# Nanobody replacements against a Planomonospora SH3 domain-containing protein

The target was an SH3 domain-containing protein from Planomonospora: MIFKRLAGTFTAAAIASGGFVALGTAATPAHAETVCAYKVRNVPSGNYLNVRRKPKKTSKVVDQIDPRYAVLGQCKLATANWRAVQGHKTITTGYVHKRYLKKVLKITR

The starting binder was a nanobody (VHH) of 115 residues: QLQLVESGGGLVQAGGSMRLSCAASRSIILSYMGWHRQAPGKQRELVAKIDILFTSYADSVKGRFTISRDNTKNTVYLQMNSLKVEDTAVYYCAAANVNENRNYWGQGTQVTVSS

The two are predicted to dock like this:
Amino acid sequence: MIFKRLAGTFTAAAIASGGFVALGTAATPAHAETVCAYKVRNVPSGNYLNVRRKPKKTSKVVDQIDPRYAVLGQCKLATANWRAVQGHKTITTGYVHKRYLKKVLKITR
Amino acid sequence: QLQLVESGGGLVQAGGSMRLSCAASRSIILSYMGWHRQAPGKQRELVAKIDILFTSYADSVKGRFTISRDNTKNTVYLQMNSLKVEDTAVYYCAAANVNENRNYWGQGTQVTVSS
């Protein structure tokens, strides 16, 4: 299998927003939305990282991650060892074990 | 709910250019956005994707297609140059936000490349 690096454009603009908490009615206040970016680790060269339907290694593979590119995921773990992420091949959200990811950026909007 | 509406498809001669647009009904700034295509009898395939960190492309379209977005208009574009007959397909806009654990799809727009 020949795997070629895809062209990527990195946007470095991080916008820090001032946080305001409005206390008021029972209506849910708008919160700043946060996602995290991760680089892939502990995946041998030439392999993909499997994205699983459930947060366990025996769960069905629903997508894959190219380890050469960053991946977006939830900043909090879904379980003690599993993180929700977007896969690269089919844009399917699923889970990977935290051992394969290193947080590199927290993005709040 | 997030709604996605594609536009800009149609008939074009090989070697020509075409620009697709995908308008979103709310903010897409933290979302993965992508263009997929499905030719008759084939599986739907990812063509290009954009998020806040990267763009990437299928090998078959590298150097010919460019994905971009305008966050103030909640719109994603696919500029398609040097079109080939094999680019003929229905093109779908897709969005995912990992915090929603959910994918959204547009209805698709037909692109037909004639020789």
């Amino acid at each position: 299998m020949i795997f070629k690096r895809l062209a990527g454009t990195f946007t470095a603009a991080a916008i820090a927003s001032g946080g305001f908490v409005a206390l008021g009615t029972a209506a849910t206040p708008a919160h700043a939305e946060t996602v995290c970016a991760y680089k892939v680790r502990n995946v041998p060269s030439g392999n993909y990282l499997n994205v699983r339907r459930k947060p366990k290694k025996t769960s069905k593979v629903v997508d894959q991650i190219d380890p050469r590119y960053a991946v977006l995921g939830q900043c909090k773990l879904a379980t003690a060892n599993w993180r929700a992420v977007q896969g690269h091949k089919t844009i399917t959200t699923g889970y990977v074990h935290k051992r394969y990811l290193k947080k590199v950026l927290k993005i709040t909007r | 709910q997030l709604q996605l509406v594609e536009s800009g498809g149609g008939l074009v001669q090989a070697g020509g250019s075409m620009r697709l647009s995908c308008a979103a009904s709310r903010s897409i700034i933290l979302s993965y956005m992508g263009w997929h295509r499905q030719a008759p009898g084939k599986q739907r395939e990812l063509v290009a994707k954009i998020d806040i960190l990267f763009t990437s492309y299928a090998d078959s379209v590298k150097g010919r297609f460019t994905i971009s977005r305008d966050n103030t208009k909640n719109t994603v574009y696919l500029q398609m140059n040097s079109l080939k007959v094999e680019d003929t397909a229905v093109y779908y806009c897709a969005a995912a936000n990992v915090n929603e654990n959910r994918n959204y799809w547009g209805q698709g727009t037909q692109v037909t490349v004639s020789s």

The site lay on target strands that included Glu33 to Val35, Ala37, Val71 to Gly73, Ala84 to Gln86 and Ile107 to Arg109, with a loop from Gly87 to Thr92. The nanobody's CDR1 touched Val35 and Arg109, CDR2 covered Leu72, and CDR3 met Thr34, Gln74 and Ile91.

All structures and binding effects here were computed, and only experiments could confirm them. Each design was compared with the template, the best design up to that point. Numbering is sequential along each chain and follows no antibody scheme.

## Design 1: I29Y

I29Y in CDR1 gave a predicted gain and became the template. Tyrosine lay against target Arg109, as isoleucine had, perhaps offering a broader face to the flat guanidinium group. Binder Tyr32 and Ile52 also gained contact with target Leu72, while binder His36 left target Ile91, so the benefit may have been partly indirect.

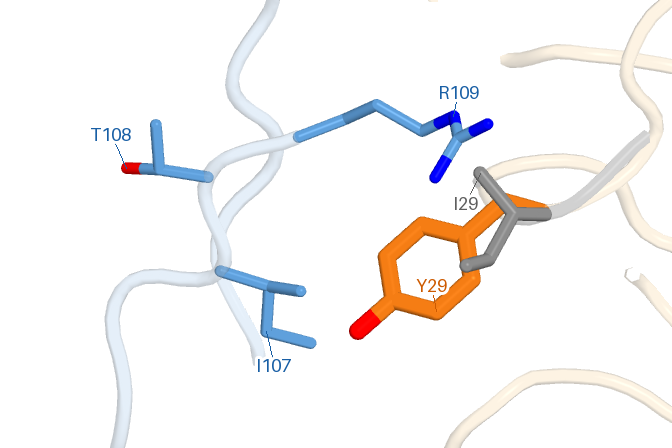
I29Y beside target Ile107, Thr108 and Arg109, with the old side chain gray, the new one orange and target residues blue. These views use one predicted model apiece and draw its polar contacts as dashes; some don't hold up in repeat predictions, and the text doesn't count them.

## Design 2: Y29Q

Y29Q was predicted to diminish binding greatly. The ring that had rested on target Arg109 gave way to a flexible amide, and the complex could not be modelled reliably. Lost packing was a possible cause.

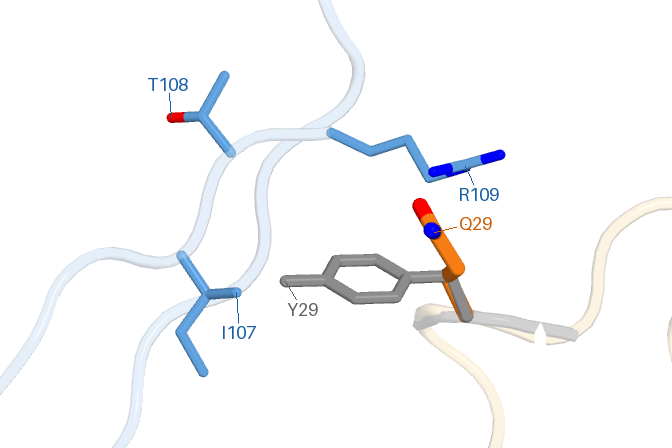
Y29Q laid onto the template's pose, near target Ile107, Thr108 and Arg109.

## Design 3: Y29D, I52L and F54G

Together, Y29D, I52L and F54G left predicted binding about level, and the template was kept. Binder Asp29 packed against target Arg109 and formed a salt bridge with it. Binder Leu52 kept target Ile107 but lost Leu72, and Gly54 gave up the phenylalanine's contacts with target Tyr69 and His88. The pose also shifted. The salt bridge may have offset losses, but the effects could not be separated.

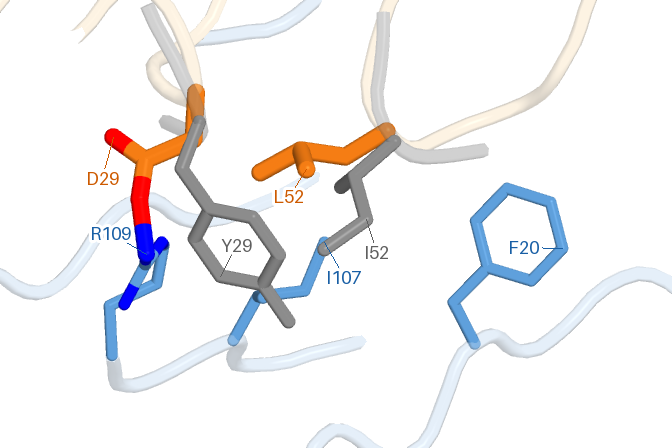
I52L and Y29D with target Phe20, Ile107 and Arg109, the old binder laid onto the new pose.

## Design 4: Y29R

The Y29R variant was predicted to bind more weakly. No dependable pose emerged. Repulsion from target Arg109, the tyrosine's partner, was plausible, although charge could not be the whole story at this position, since neutral glutamine had fared worse.

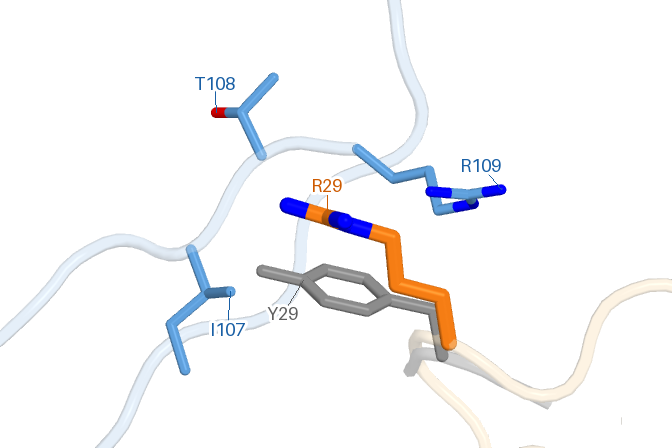
Y29R overlaid on the template's pose, beside target Ile107, Thr108 and Arg109.

## Design 5: D51Y

D51Y in CDR2 brought a large predicted loss. Aspartate had sat against target Leu72, whereas the variant's placement was uncertain. Although tyrosine can pack well with leucine, there may have been no room for a ring.

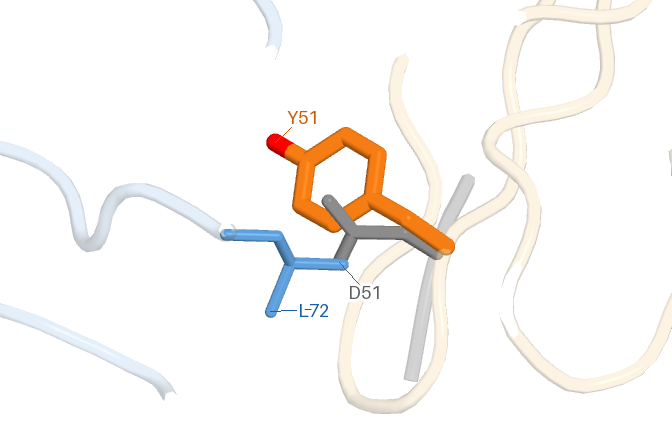
D51Y next to target Leu72.

## Design 6: L30V

L30V in CDR1 was predicted to diminish binding. Leucine had reached target Glu33, Val35 and Arg109, but valine missed Arg109, suggesting that it was too short. Binder Tyr32 also lost its hydrogen bond to the backbone of target Leu72.

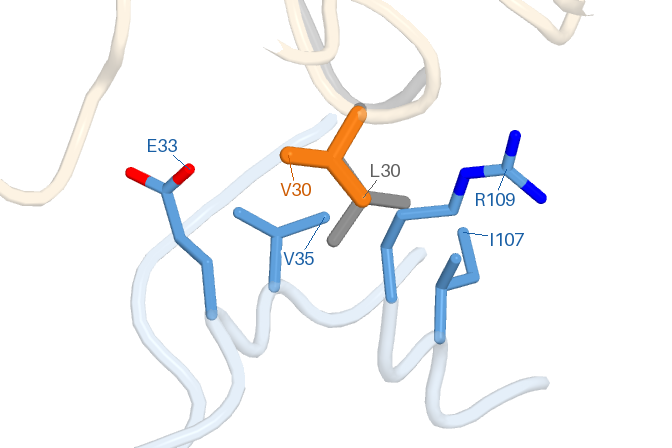
L30V with target Glu33, Val35, Ile107 and Arg109, the old binder laid onto the new pose.

## Design 7: V98Q

With V98Q in CDR3, the nanobody was predicted to bind much more weakly. Valine had nestled among target Gly73, Gln74, Ala84 and Val85. The variant had no trustworthy pose, but a longer, polar side chain probably suited this close packing poorly.

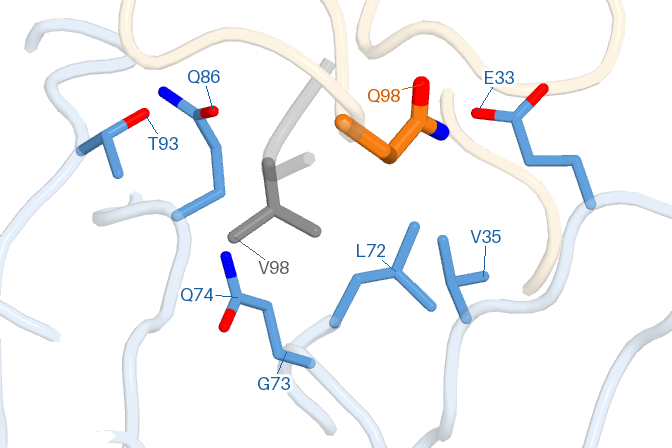
V98Q on the template's pose, among target Glu33, Val35, Leu72, Gly73, Gln74, Gln86 and Thr93.

## Design 8: N103L

A predicted loss followed N103L in CDR3. Asparagine had hydrogen-bonded to the backbone of target Ile91. Leucine's side chain could not do so and found no lasting contact, which likely outweighed the packing gained by binder Leu30 and Val98.

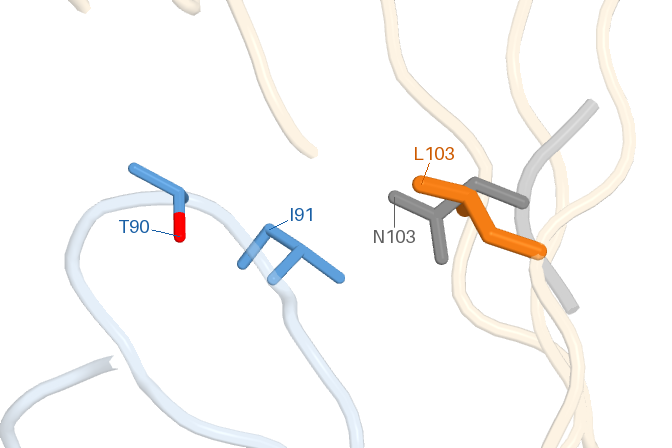
N103L near target Thr90 and Ile91.

## Design 9: L53F

L53F in CDR2 produced a predicted loss. Leucine had contacted target Ala37, Ala70 and Leu72, and phenylalanine lost Ala70. Despite new CDR3 contacts, binder Asp51 left target Leu72, and binder Ser27 lost a hydrogen bond to target Arg109. The patch seemed to select for shape as well as hydrophobicity.

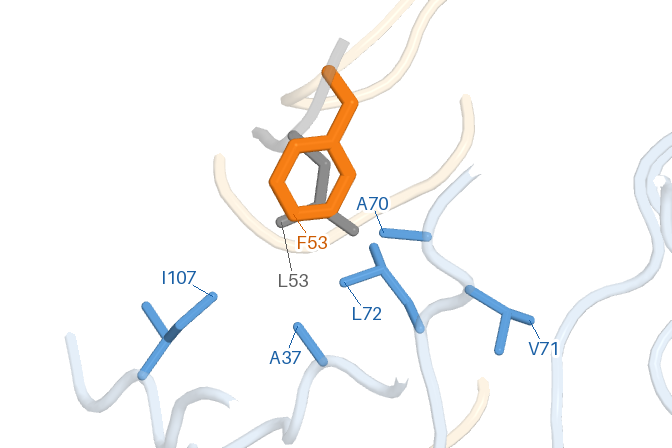
L53F among target Ala37, Ala70, Val71, Leu72 and Ile107.

## Design 10: L30Y

L30Y was predicted to diminish binding sharply. Leucine had fitted against target Glu33, Val35 and Arg109, but the tyrosine variant could not be placed with confidence. This template may have been unable to accommodate the ring or its hydroxyl.

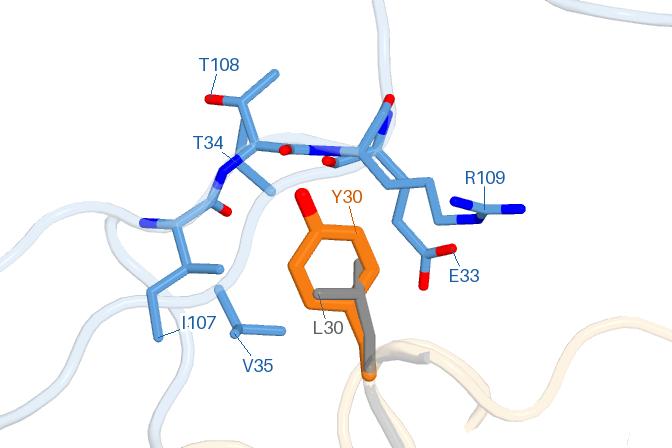
L30Y on the template's pose, with target Glu33 to Val35 and Ile107 to Arg109.

## Design 11: N99V

N99V in CDR3 caused a large predicted loss. Asparagine had hydrogen-bonded to the backbone of target Thr34, which a valine side chain cannot do. The variant's binding mode was unresolved, so an anchoring role for that bond remained an inference.

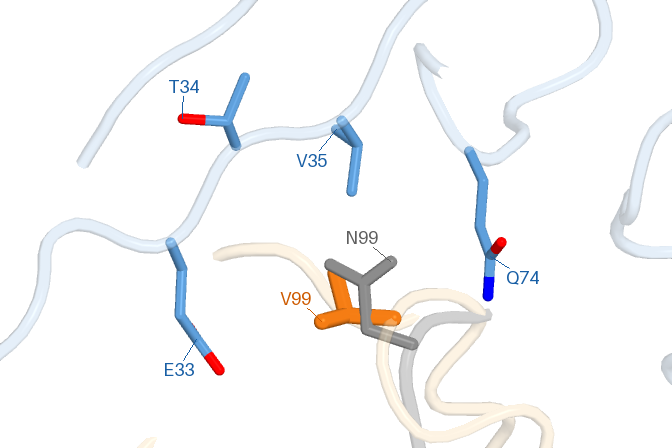
N99V near target Glu33, Thr34, Val35 and Gln74.

## Design 12: Y29F, L53D and N99R

The design combining Y29F, L53D and N99R was predicted to bind far more weakly, and it yielded no reliable pose. It removed a hydroxyl near target Arg109, put a charge where leucine had met target Ala37, Ala70 and Leu72, and replaced the amide bonded to target Thr34. The latter two were the harsher changes chemically, but none was tested alone.

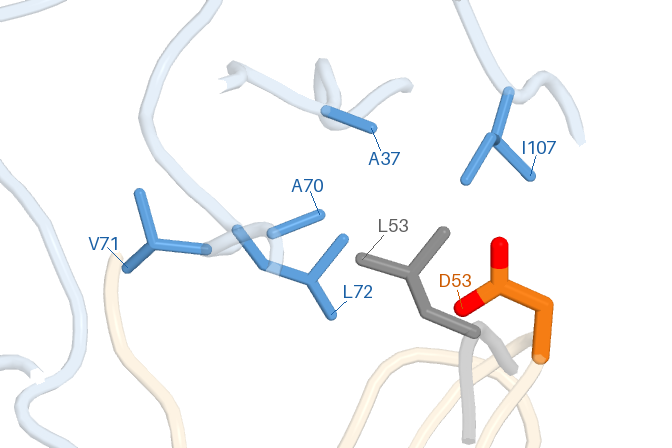
L53D on the template's pose, among target Ala37, Ala70, Val71, Leu72 and Ile107.

## Design 13: A96H

For A96H in CDR3, the predicted loss was large. Alanine had only grazed target Gln86 and Ile91, and the histidine variant lacked a credible pose. Light contact need not mean spare room, and the imidazole may have crowded the interface or its own loop.

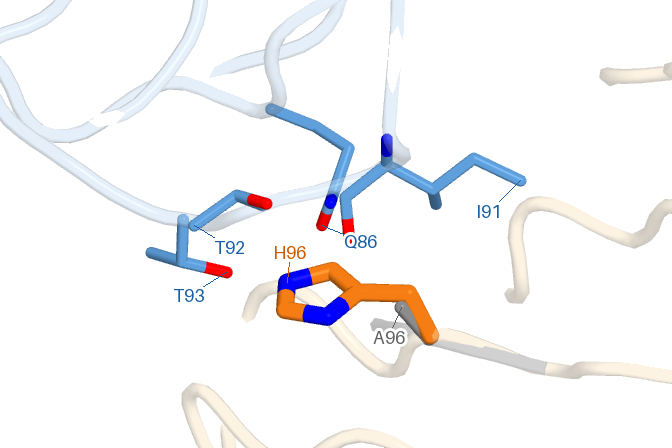
A96H on the template's pose, beside target Gln86, Ile91, Thr92 and Thr93.

## Design 14: F54Y

F54Y in CDR2 left predicted binding essentially unchanged and was not retained. Phenylalanine had touched target Tyr69 and His88. In a shifted pose, tyrosine met target Arg5, Tyr69 and Ala70 and hydrogen-bonded to the Ala70 backbone. Binder Asn97 lost its hydrogen bond to target Glu33, so gains and losses may have cancelled.

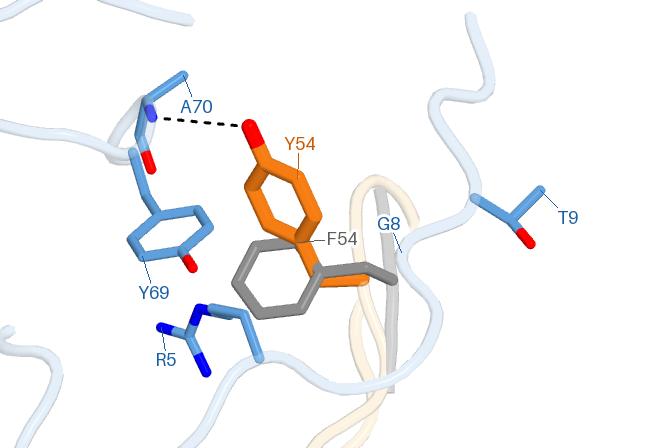
F54Y with target Arg5, Gly8, Thr9, Tyr69 and Ala70, the old binder laid onto the new pose.

## Design 15: Y32M

Y32M in CDR1 was predicted to boost binding greatly and joined I29Y in the template. Tyrosine had contacted target Leu72, Gln86 and Ile91, with a hydrogen bond to the Leu72 backbone. Methionine kept only Ile91.

Elsewhere, the backbone of binder Leu30 gained a hydrogen bond to target Gln86, and framework His36 settled against target Thr90 and Ile91. Binder Asn97 and Asn103 lost their hydrogen bonds to target Glu33 and Ile91, respectively. The slimmer, flexible methionine perhaps let its neighbors seat better, even though it touched less itself.

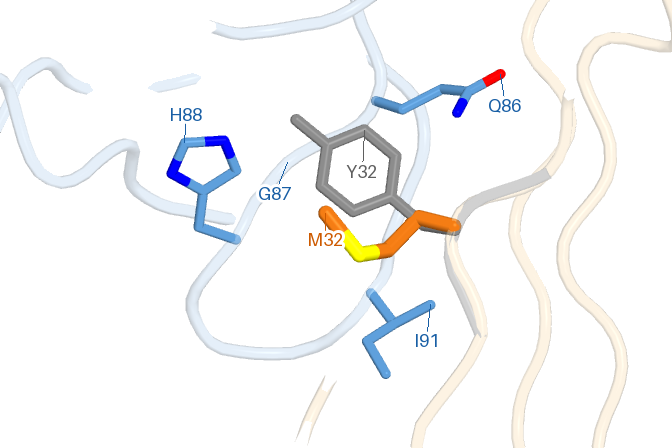
Y32M with target Gln86, Gly87, His88 and Ile91, the old binder laid onto the new pose.

## Design 16: L53E

L53E led to a large predicted loss. In this template, leucine had covered target Ala37, Ala70, Val71 and Leu72, whereas glutamate merely brushed target Leu105. Burying a carboxylate on that nonpolar surface was probably too costly.

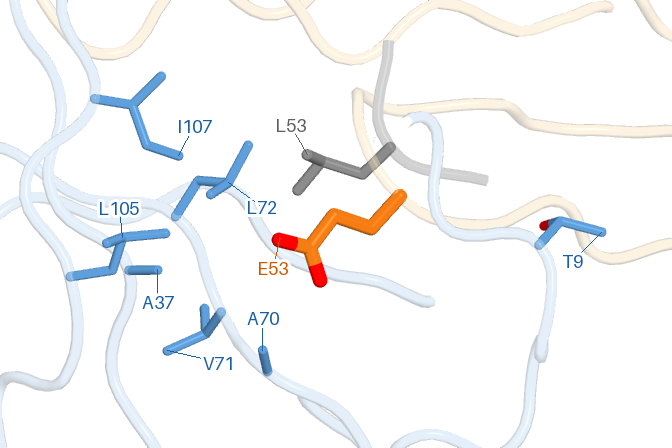
L53E with target residues including Ala37, Ala70, Val71, Leu72 and Leu105.

## Design 17: L30F

The L30F variant was predicted to bind more tightly and became the template. Phenylalanine kept leucine's contacts with target Glu33, Val35 and Arg109 and the backbone hydrogen bond to Gln86, while exchanging Thr34 for Ile107. Binder Asn99 gained a hydrogen bond to target Glu33.

Greater nonpolar reach could explain why phenylalanine surpassed leucine and valine fell short. Tyrosine's predicted loss might then reflect its hydroxyl, although it was tried before Y32M, on a different template.

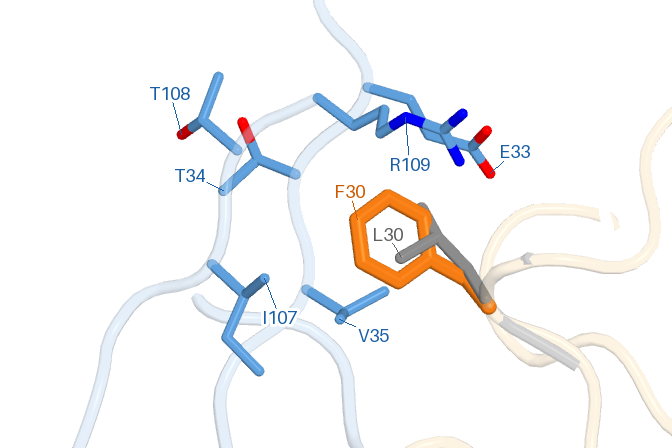
L30F with target Glu33 to Val35 and Ile107 to Arg109.

## Design 18: S56G

S56G in CDR2 made no appreciable difference to predicted binding, so the template stood. Neither serine nor glycine held a steady contact with the target, consistent with a peripheral position.

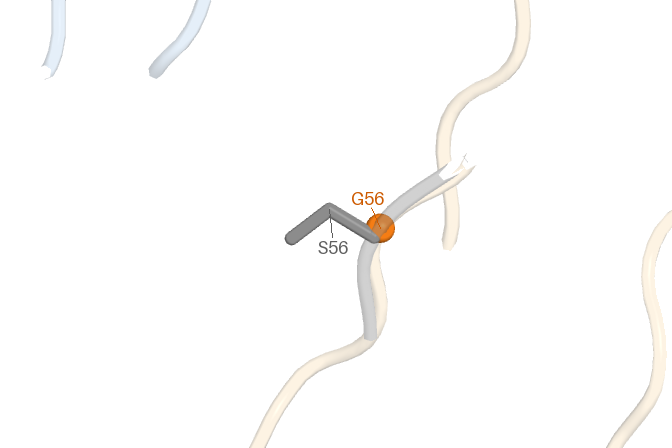
S56G, with no target residue close enough to be drawn.

## Design 19: F54G, S56G and Y57E

F54G, S56G and Y57E together gave a predicted gain, and all three were kept. Binder Gly54 lost the ring's contacts with target Tyr69 and His88, and Gly56 only skimmed Tyr69. Binder position 57 had no stable contact before or after.

Elsewhere, binder Met32 reached target His88, while binder His36 regained target Ile91 and hydrogen-bonded to the Lys89 backbone. Binder Lys49 and Asn103 lost hydrogen bonds to the target. Contacts at the replaced positions did not explain the outcome, and no single replacement could be credited, although S56G alone had been neutral.

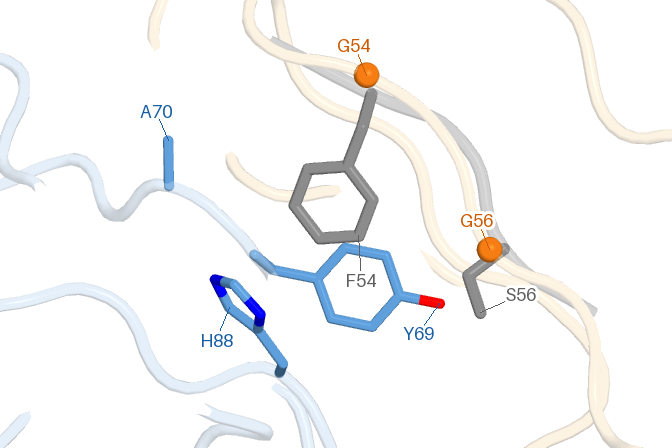
F54G and S56G near target Tyr69, Ala70 and His88.

## The design with I29Y, L30F, Y32M, F54G, S56G and Y57E

Design 19 was the best overall. It had a confidently modelled interface and was predicted to bind far more tightly than the starting nanobody.

Its sequence was: QLQLVESGGGLVQAGGSMRLSCAASRSIYFSMMGWHRQAPGKQRELVAKIDILGTGEADSVKGRFTISRDNTKNTVYLQMNSLKVEDTAVYYCAAANVNENRNYWGQGTQVTVSS

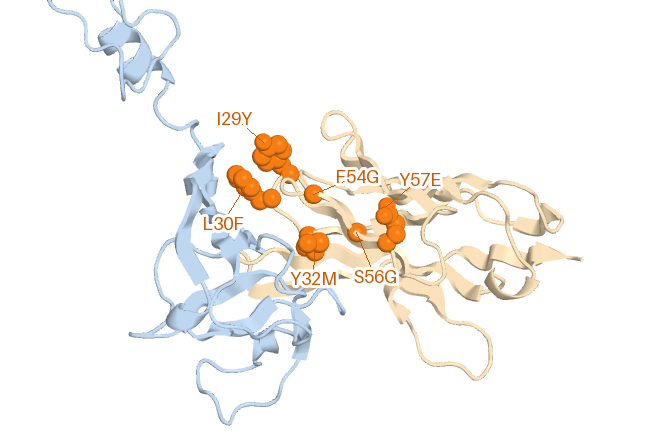
The whole final complex, with the target pale blue, the binder pale orange and side chains that differ from the start as orange spheres.

## What the predictions favored

In CDR1, the predictions favored tyrosine at position 29 against target Arg109, and phenylalanine at 30 across target Val35 and Ile107. Glutamine or arginine at 29 and valine or tyrosine at 30 were disfavored, while Asp29 was tolerated in combination. At 32, flexible methionine beside target His88 and Ile91 was much preferred to tyrosine.

In CDR2, they favored leucine at 53 on the nonpolar patch around target Ala37 and Leu72, over a ring or a negative charge. At 51 they preferred small aspartate to tyrosine. Binder positions 54, 56 and 57 were more permissive, and the aromatic residues there were dispensable in combination.

In CDR3, they favored small Ala96, compact Val98 against target Gly73, Gln74, Ala84 and Val85, and Asn99 for hydrogen bonding to target Glu33 and Thr34. Asparagine also did better than leucine at binder position 103. The replacements to avoid in this loop were those that added bulk at 96, put a longer polar group at 98, or exchanged either of those amides for a nonpolar side chain.